Designing a minibinder against a Bacteroidota arabinanase domain protein

The target is an extracellular endo-alpha-(1->5)-L-arabinanase C-terminal domain-containing protein from Bacteroidota.

Target sequence: MLVLASFTTTSNSNAKKILGTWSYEVPDAPYDYQEGDLIFEKADGELNGYAKIGGYKTEVDNLVVDGKNVTFSMYVEETEVEFDLEFDKKSFKGTVSYVEGTLDISGSKK

Starting binder sequence: SREFYERIKPIIIYLMRILFRLYIYYKKRGDEGNENILDIIQFLLRILRILYPQVKYRIEALD

Backbone model:
């Protein structure tokens, strides 16, 4: 409710904090998937994102920004993956969850 | 032939999906001796990641 009630203020303020390009690390992923970029941009008044991972571009789905917390999903090698991130200034940390297990992720603003 | 590459494409996708998920499974377990199987999985994934774009390109070029 608060997010909807302050849609223009809270959503815009929080969205501005994550806009841009972020480099990330997932040390426990397969070698070619351990590093990449996470990009958030505004298009047609909508906050959108994508990742450059494993040499491919992958669209961010179900993006939710709630304060410092950002959650979304995407498909990596046809497997749906859930991201649960906490952004703090020019860095973030969190988890990447698979059915088989959860990996740690961290990143920084480029 | 186009038919050949179209039959291979879904197999490559399936194998990549399985291998990726197996990697996470063994990595999360952390059992002694998993390093060898993790290395094998990563090697196979790298091969498939090289093959898939080539198969896709061949299908498009034969249209």

All the structures and binding effects described here are computed predictions, and none has been measured.

1. What happens when the binder's Y52, which only grazes the target's Y56 from the second helix, loses its hydroxyl through Y52F? The replacement is predicted to be advantageous and is carried forward. F52 makes no lasting contact with the target, while the binder's L62 reaches target K52 and its R49 stops packing against target Y33. These changes offer no clear explanation for the gain.

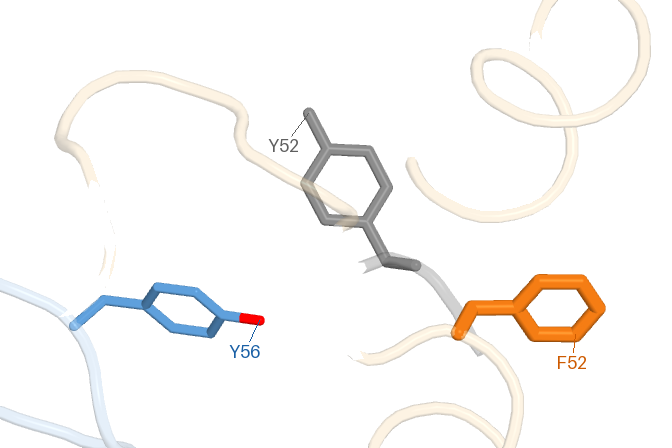
Y52F beside target Y56, with the old side chain in gray, the new one in orange and target residues in blue. The close-ups each come from a single predicted structure, whose polar contacts are dashed; the discussion ignores those that don't recur across predictions.

2. The binder's L45 rests against the target's P30, so how does a larger hydrophobic side chain fare there, with L45F? The result is a large predicted loss, and leucine stays. The variant cannot be placed reliably on the target. Aromatic rings often pair well with proline, but this space may be too tight for a rigid ring.

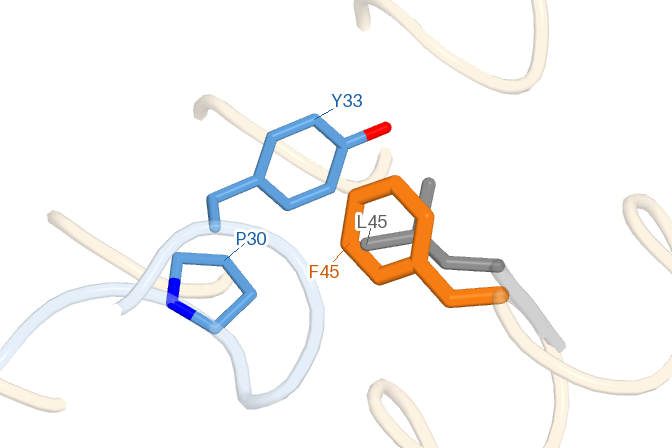
L45F with target P30 and Y33.

3. What does P53Y do in the binder's second helix, where the proline has no consistent contact with the target? It is expected to enhance affinity and joins the best design so far. The binder shifts, and Y53 lies against target Y56 and E77, hydrogen bonding to the latter. Binder K9 gains a salt bridge to target E78, binder R17 trades its packing against target E77 and E78 for a hydrogen bond to T79, and binder F20 leaves target V76. The ring probably fills unused space, and removing a proline may also steady the helix.

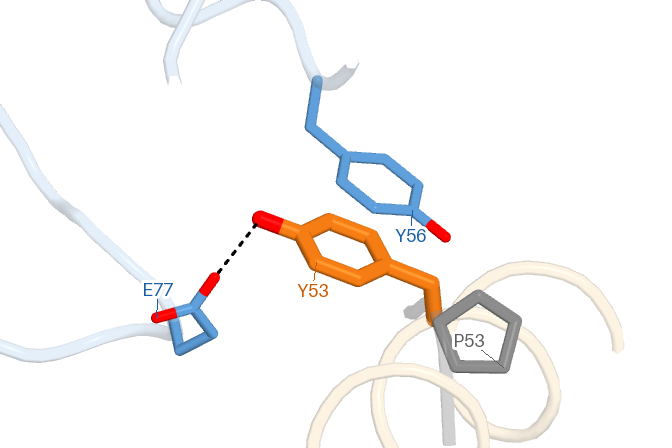
P53Y with target Y56 and E77, the old binder laid onto the new pose.

4. In the binder's first helix, I24 touches the target's L103; what if I24N makes this position polar? The variant ranks far worse and is dropped. No dependable binding arrangement emerges. A leucine side chain offers an amide no hydrogen-bonding partner, so the likely cost is the loss of a well-matched hydrophobic contact.

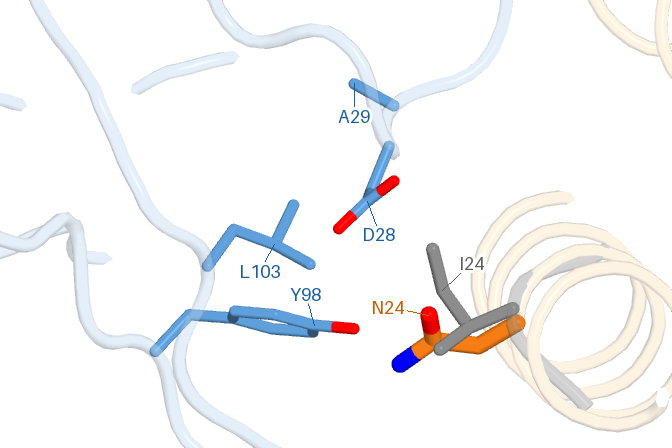
I24N with target D28, A29, Y98 and L103, the variant laid onto the earlier design's pose.

5. How much does R17L matter, given that the binder's R17 leans on target T79 and hydrogen bonds to it and to the backbone of E78? The replacement is predicted to be tolerated, with no clear gain, so arginine remains. L17 settles against target Y98 and V99 instead. Hydrophobic contact seems to make up for the missing hydrogen bonds.

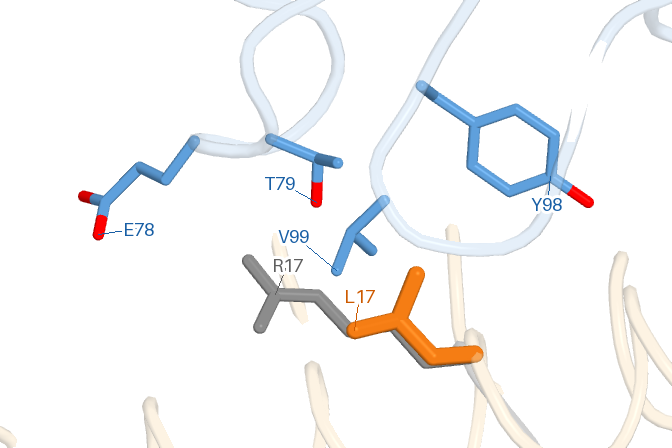
R17L with target E78, T79, Y98 and V99.

6. What follows from making I13R, Y23W and I24Y together, when the binder's I13 touches target E78, its Y23 covers A29 and P30, and its I24 meets L103? The combination is predicted to be very damaging and is discarded. The binder sits differently: R13 contacts target Y75 and forms a salt bridge with E78, W23 lies on Y98 and V99, and Y24 meets E82 and S97. The larger rings may not fit the original site, though no single replacement can be blamed.

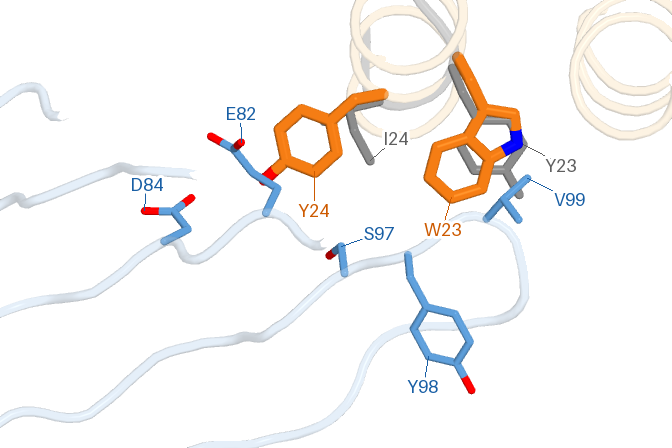
Y23W and I24Y with target E82, D84, S97, Y98 and V99, the old binder laid onto the new pose.

7. What about R46N, R49Y and Y57L at once? The binder's R46 forms a salt bridge with target D32, and its Y57 brushes Y56. Binder R49 lies against target Y33, Y56 and E77, pairs with the charge of E77, and hydrogen bonds to Y33 and the backbone of I53 and G54. This set is expected to reduce affinity sharply and is not kept. The model finds no convincing placement. Losing R49's network is a plausible cause, since tyrosine lacks its charge and spread of hydrogen-bond donors, but the trial does not isolate it.

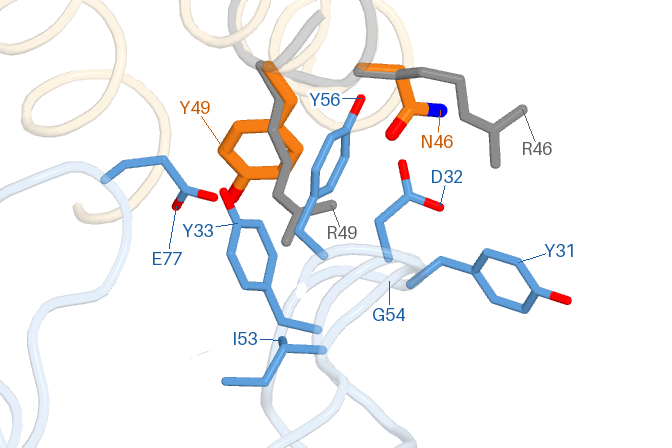
R49Y and R46N with target Y31, D32, Y33, I53, G54, Y56 and E77, the variant laid onto the earlier design's pose.

8. The binder's I13 lies against target E78, so what comes of shortening it through I13V? The variant ranks about the same, and isoleucine is retained. V13 only skims target E77, E78 and T79, while binder K27 gains a hydrogen bond to the backbone of target P27. Close packing at position 13 appears to contribute little.

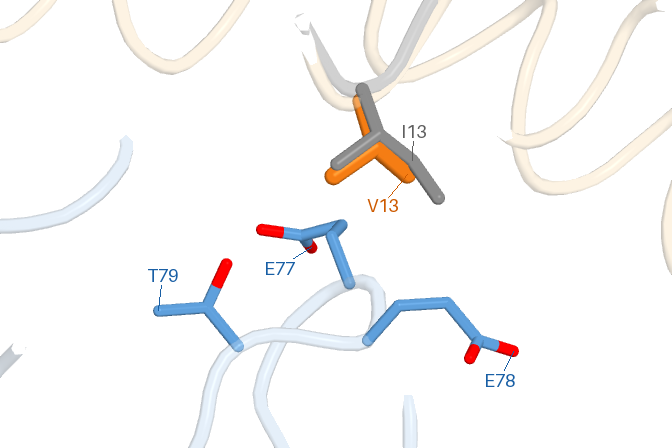
I13V with target E77, E78 and T79.

9. How does the pair R46K and F52L fare, where the binder's R46 has its salt bridge to target D32 and its F52 now rests on E77 and E78? A large loss is predicted, and neither is adopted. K46 keeps the salt bridge, but L52 reaches only E77, and binder R49 no longer packs against target Y33. New links from binder K28 to the backbone of target T102 and from binder K56 to target E78 do not compensate. Losing the broad ring may matter, although lysine could share the blame.

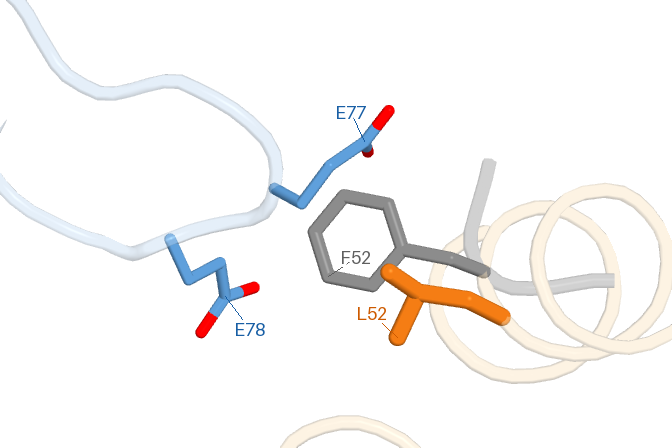
F52L with target E77 and E78.

10. What do I13V, R21K and Y53F add up to? The binder's I13 touches target E78, its R21 packs against E100 in a salt bridge, and its Y53 contacts Y56 and E77, hydrogen bonding to E77. Together they are predicted to be tolerated, leaving the best design so far unchanged. V13 loosens its contact, K21 keeps the salt bridge, and binder K27 again reaches the backbone of target P27. F53 holds on to both neighbors without the hydrogen bond, which suggests that the ring matters more than the hydroxyl.

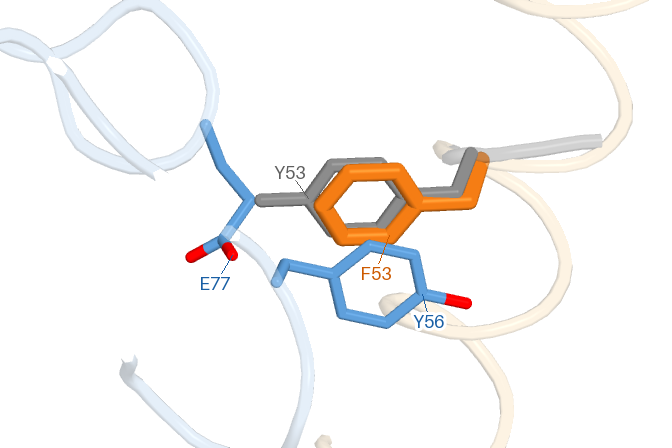
Y53F with target Y56 and E77.

11. What if Y53V swaps the binder's ring, seated against target Y56 and E77, for a small branched side chain? This ranks worse, so tyrosine stays. V53 hardly reaches Y56 and loses E77 altogether. Valine is probably too short to span the gap, supporting the idea that this position benefits from an aromatic surface.

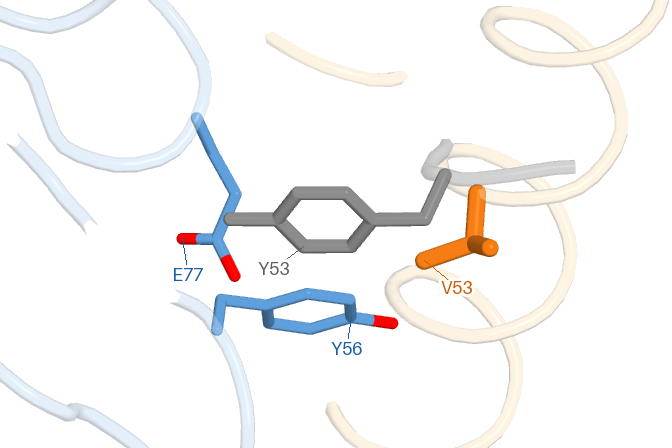
Y53V with target Y56 and E77.

12. The binder's R21 and R46 form salt bridges with target E100 and D32, respectively; what do R21K and R46H make of them? The pair brings a predicted gain, and both are carried forward. K21 touches E100 without a salt bridge, H46 lies against D32 and hydrogen bonds to it, and binder R17 stops packing against target T79. A compact ring may suit D32 better than a long, flexible chain, but the credit cannot be divided. Neither salt bridge seems essential.

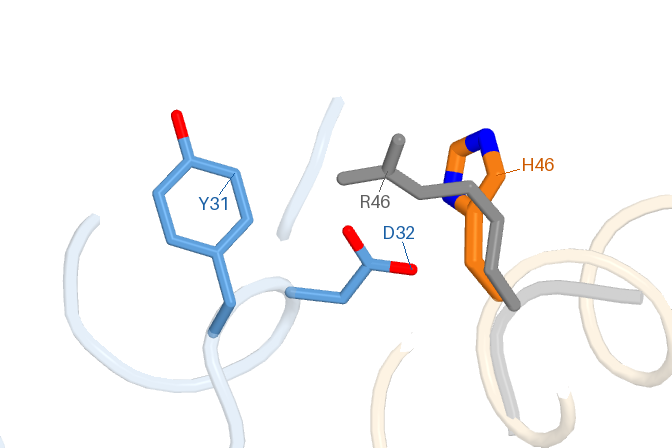
R46H with target Y31 and D32.

13. The binder's Y23 covers A29 and P30 in a target loop, so what happens with Y23R, which brings a positive charge near that loop's D28? The replacement is predicted to be severely damaging and is set aside. The complex no longer has a trustworthy modelled arrangement. Tyrosine probably provides a flat, well-fitted cover for these small nonpolar residues that a flexible, charged chain cannot supply.

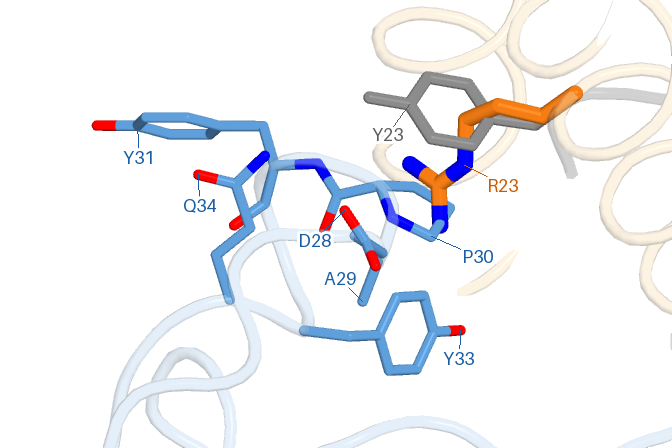
Y23R with target D28, A29, P30, Y31, Y33 and Q34, the variant laid onto the earlier design's pose.

14. What is the effect of L38M, Q42N and D63A, when only Q42 of these binder residues steadily engages the target, touching P30 and hydrogen bonding to the backbone of Y31? The set is expected to enhance affinity, and all three enter the best design so far. N42 keeps the hydrogen bond and now lies against Y31, while M38 and A63 still make no regular contact. Binder K27 gains target D28, though binder F20 loses target L103 and binder R49 loses target Y56. The shorter amide may fit more snugly, and D63A removes a negative charge that an acidic target could repel, but neither effect is isolated.

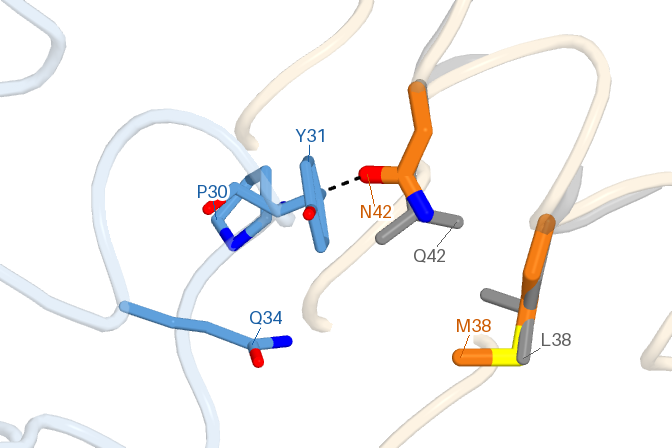
Q42N and L38M with target P30, Y31 and Q34.

15. The binder's F52 rests on target E77 and E78; how does a polar ring compare, through F52H? A loss is predicted, and phenylalanine is kept. H52 hydrogen bonds to both glutamates and packs against E77, and binder R49 regains target Y56. However, binder Y53 loses its hold on E77, and binder K9 stops packing against E78. The new hydrogen bonds seem to come at the expense of neighboring contacts.

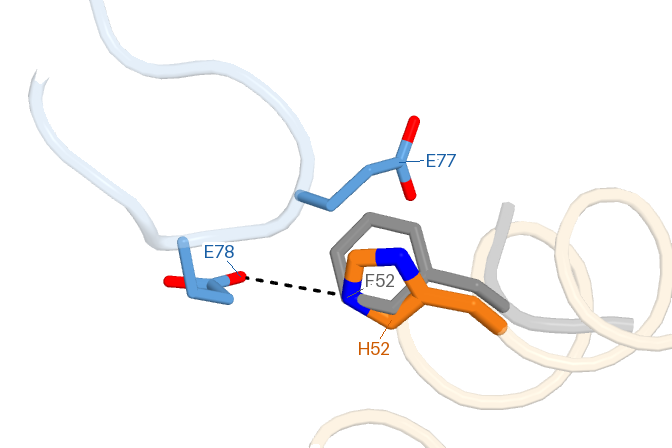
F52H with target E77 and E78.

16. What results from I13Y, R17N and F52D, all around one acidic target loop? The binder's I13 touches target E78, its R17 hydrogen bonds to T79 and the E78 backbone, and its F52 covers E77 and E78. The variant ranks far worse and goes no further. Its position on the target cannot be predicted with confidence. An aspartate facing glutamates is a likely source of repulsion, though the other replacements may contribute.

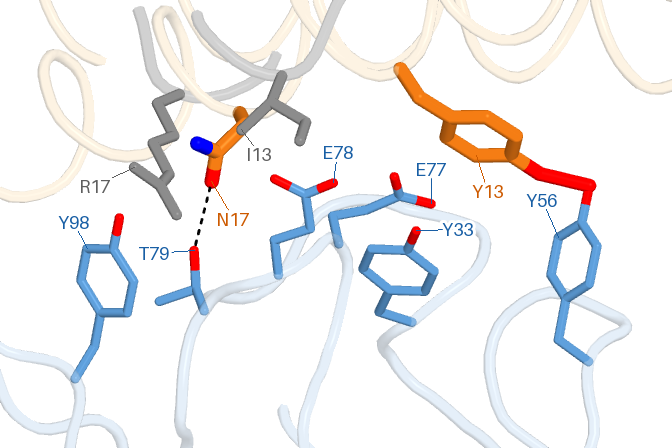
R17N and I13Y with target Y33, Y56, E77, E78, T79 and Y98.

17. What does I13F change, putting a ring where the binder's isoleucine meets target E78? It is predicted to be neutral and is not taken up. F13 still touches E78, but binder K9 no longer packs there, and binder R17 exchanges its hydrogen bond to the E78 backbone for a salt bridge with target E100. Considering valine as well, position 13 seems to accept hydrophobic side chains of quite different sizes.

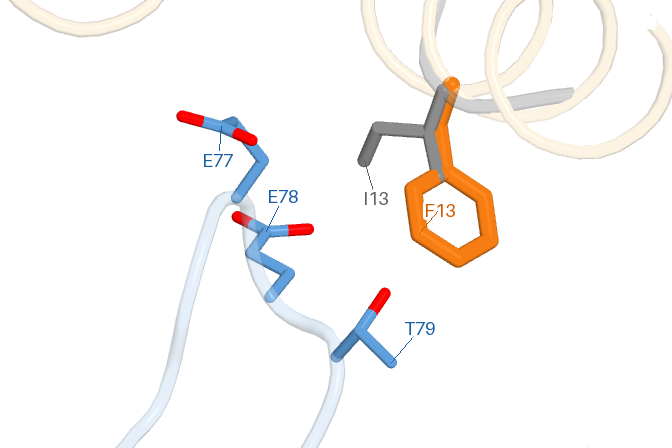
I13F with target E77, E78 and T79.

18. How do L45Y and Y53E fare together, given that the binder's L45 sits against target P30 and its Y53 engages Y56 and E77? They are expected to reduce affinity greatly, and both are rejected. Y45 contacts and hydrogen bonds to target Y33 in place of P30. E53 still touches Y56 but puts a negative charge close to E77. Either could be costly, since a ring at 45 and the loss of the ring at 53 each ranked worse on their own.

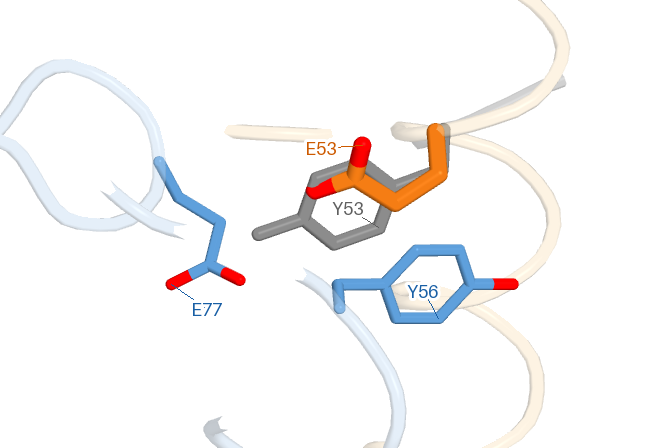
Y53E with target Y56 and E77.

The best design overall comes from trial 14 and carries R21K, L38M, Q42N, R46H, Y52F, P53Y and D63A. It ranks far better than the starting binder, and its interface is predicted with confidence.

Final binder sequence: SREFYERIKPIIIYLMRILFKLYIYYKKRGDEGNENIMDIINFLLHILRILFYQVKYRIEALA

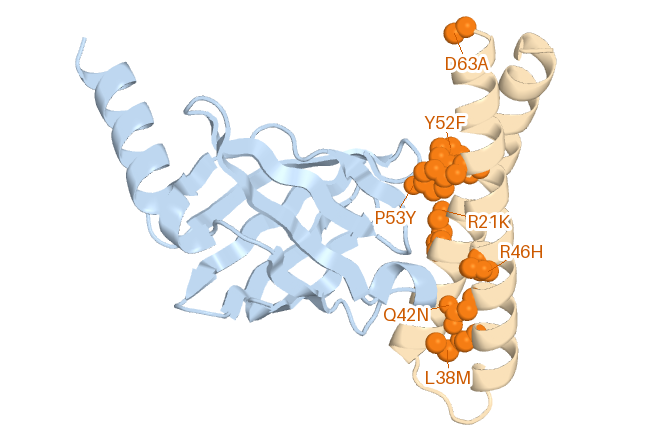
The whole final complex, with the target in pale blue, the binder in pale orange and the side chains that differ from the start as orange spheres.

What, then, does this target want from a binder? The predictions favor closely fitted hydrophobic side chains around its P30 and L103: on the binder, tyrosine at 23, isoleucine at 24 and leucine at 45. Binder F20, never replaced here, lies against target P30, Y33 and Y98. Beside the target's Y56, E77 and E78, the predictions favor phenylalanine at binder position 52 and an aromatic ring at 53, whose hydroxyl appears optional.

The favored polar contacts are binder R49 reaching target Y33, E77 and the backbone of I53 and G54, binder N42 bonding to the Y31 backbone, and binder H46 bonding to D32, although these positions were changed only in combinations. Binder positions 13 and 17 look more forgiving, and 21 appears to accept lysine or arginine.

The predictions argue against arginine at 23, asparagine at 24, a bulky ring at 45, histidine at 52 and a small side chain at 53, and probably against acidic residues facing the target's E77 and E78. Acidic as this surface is, they favor preserving a close fit over adding positive charges or hydrogen bonds that disturb it.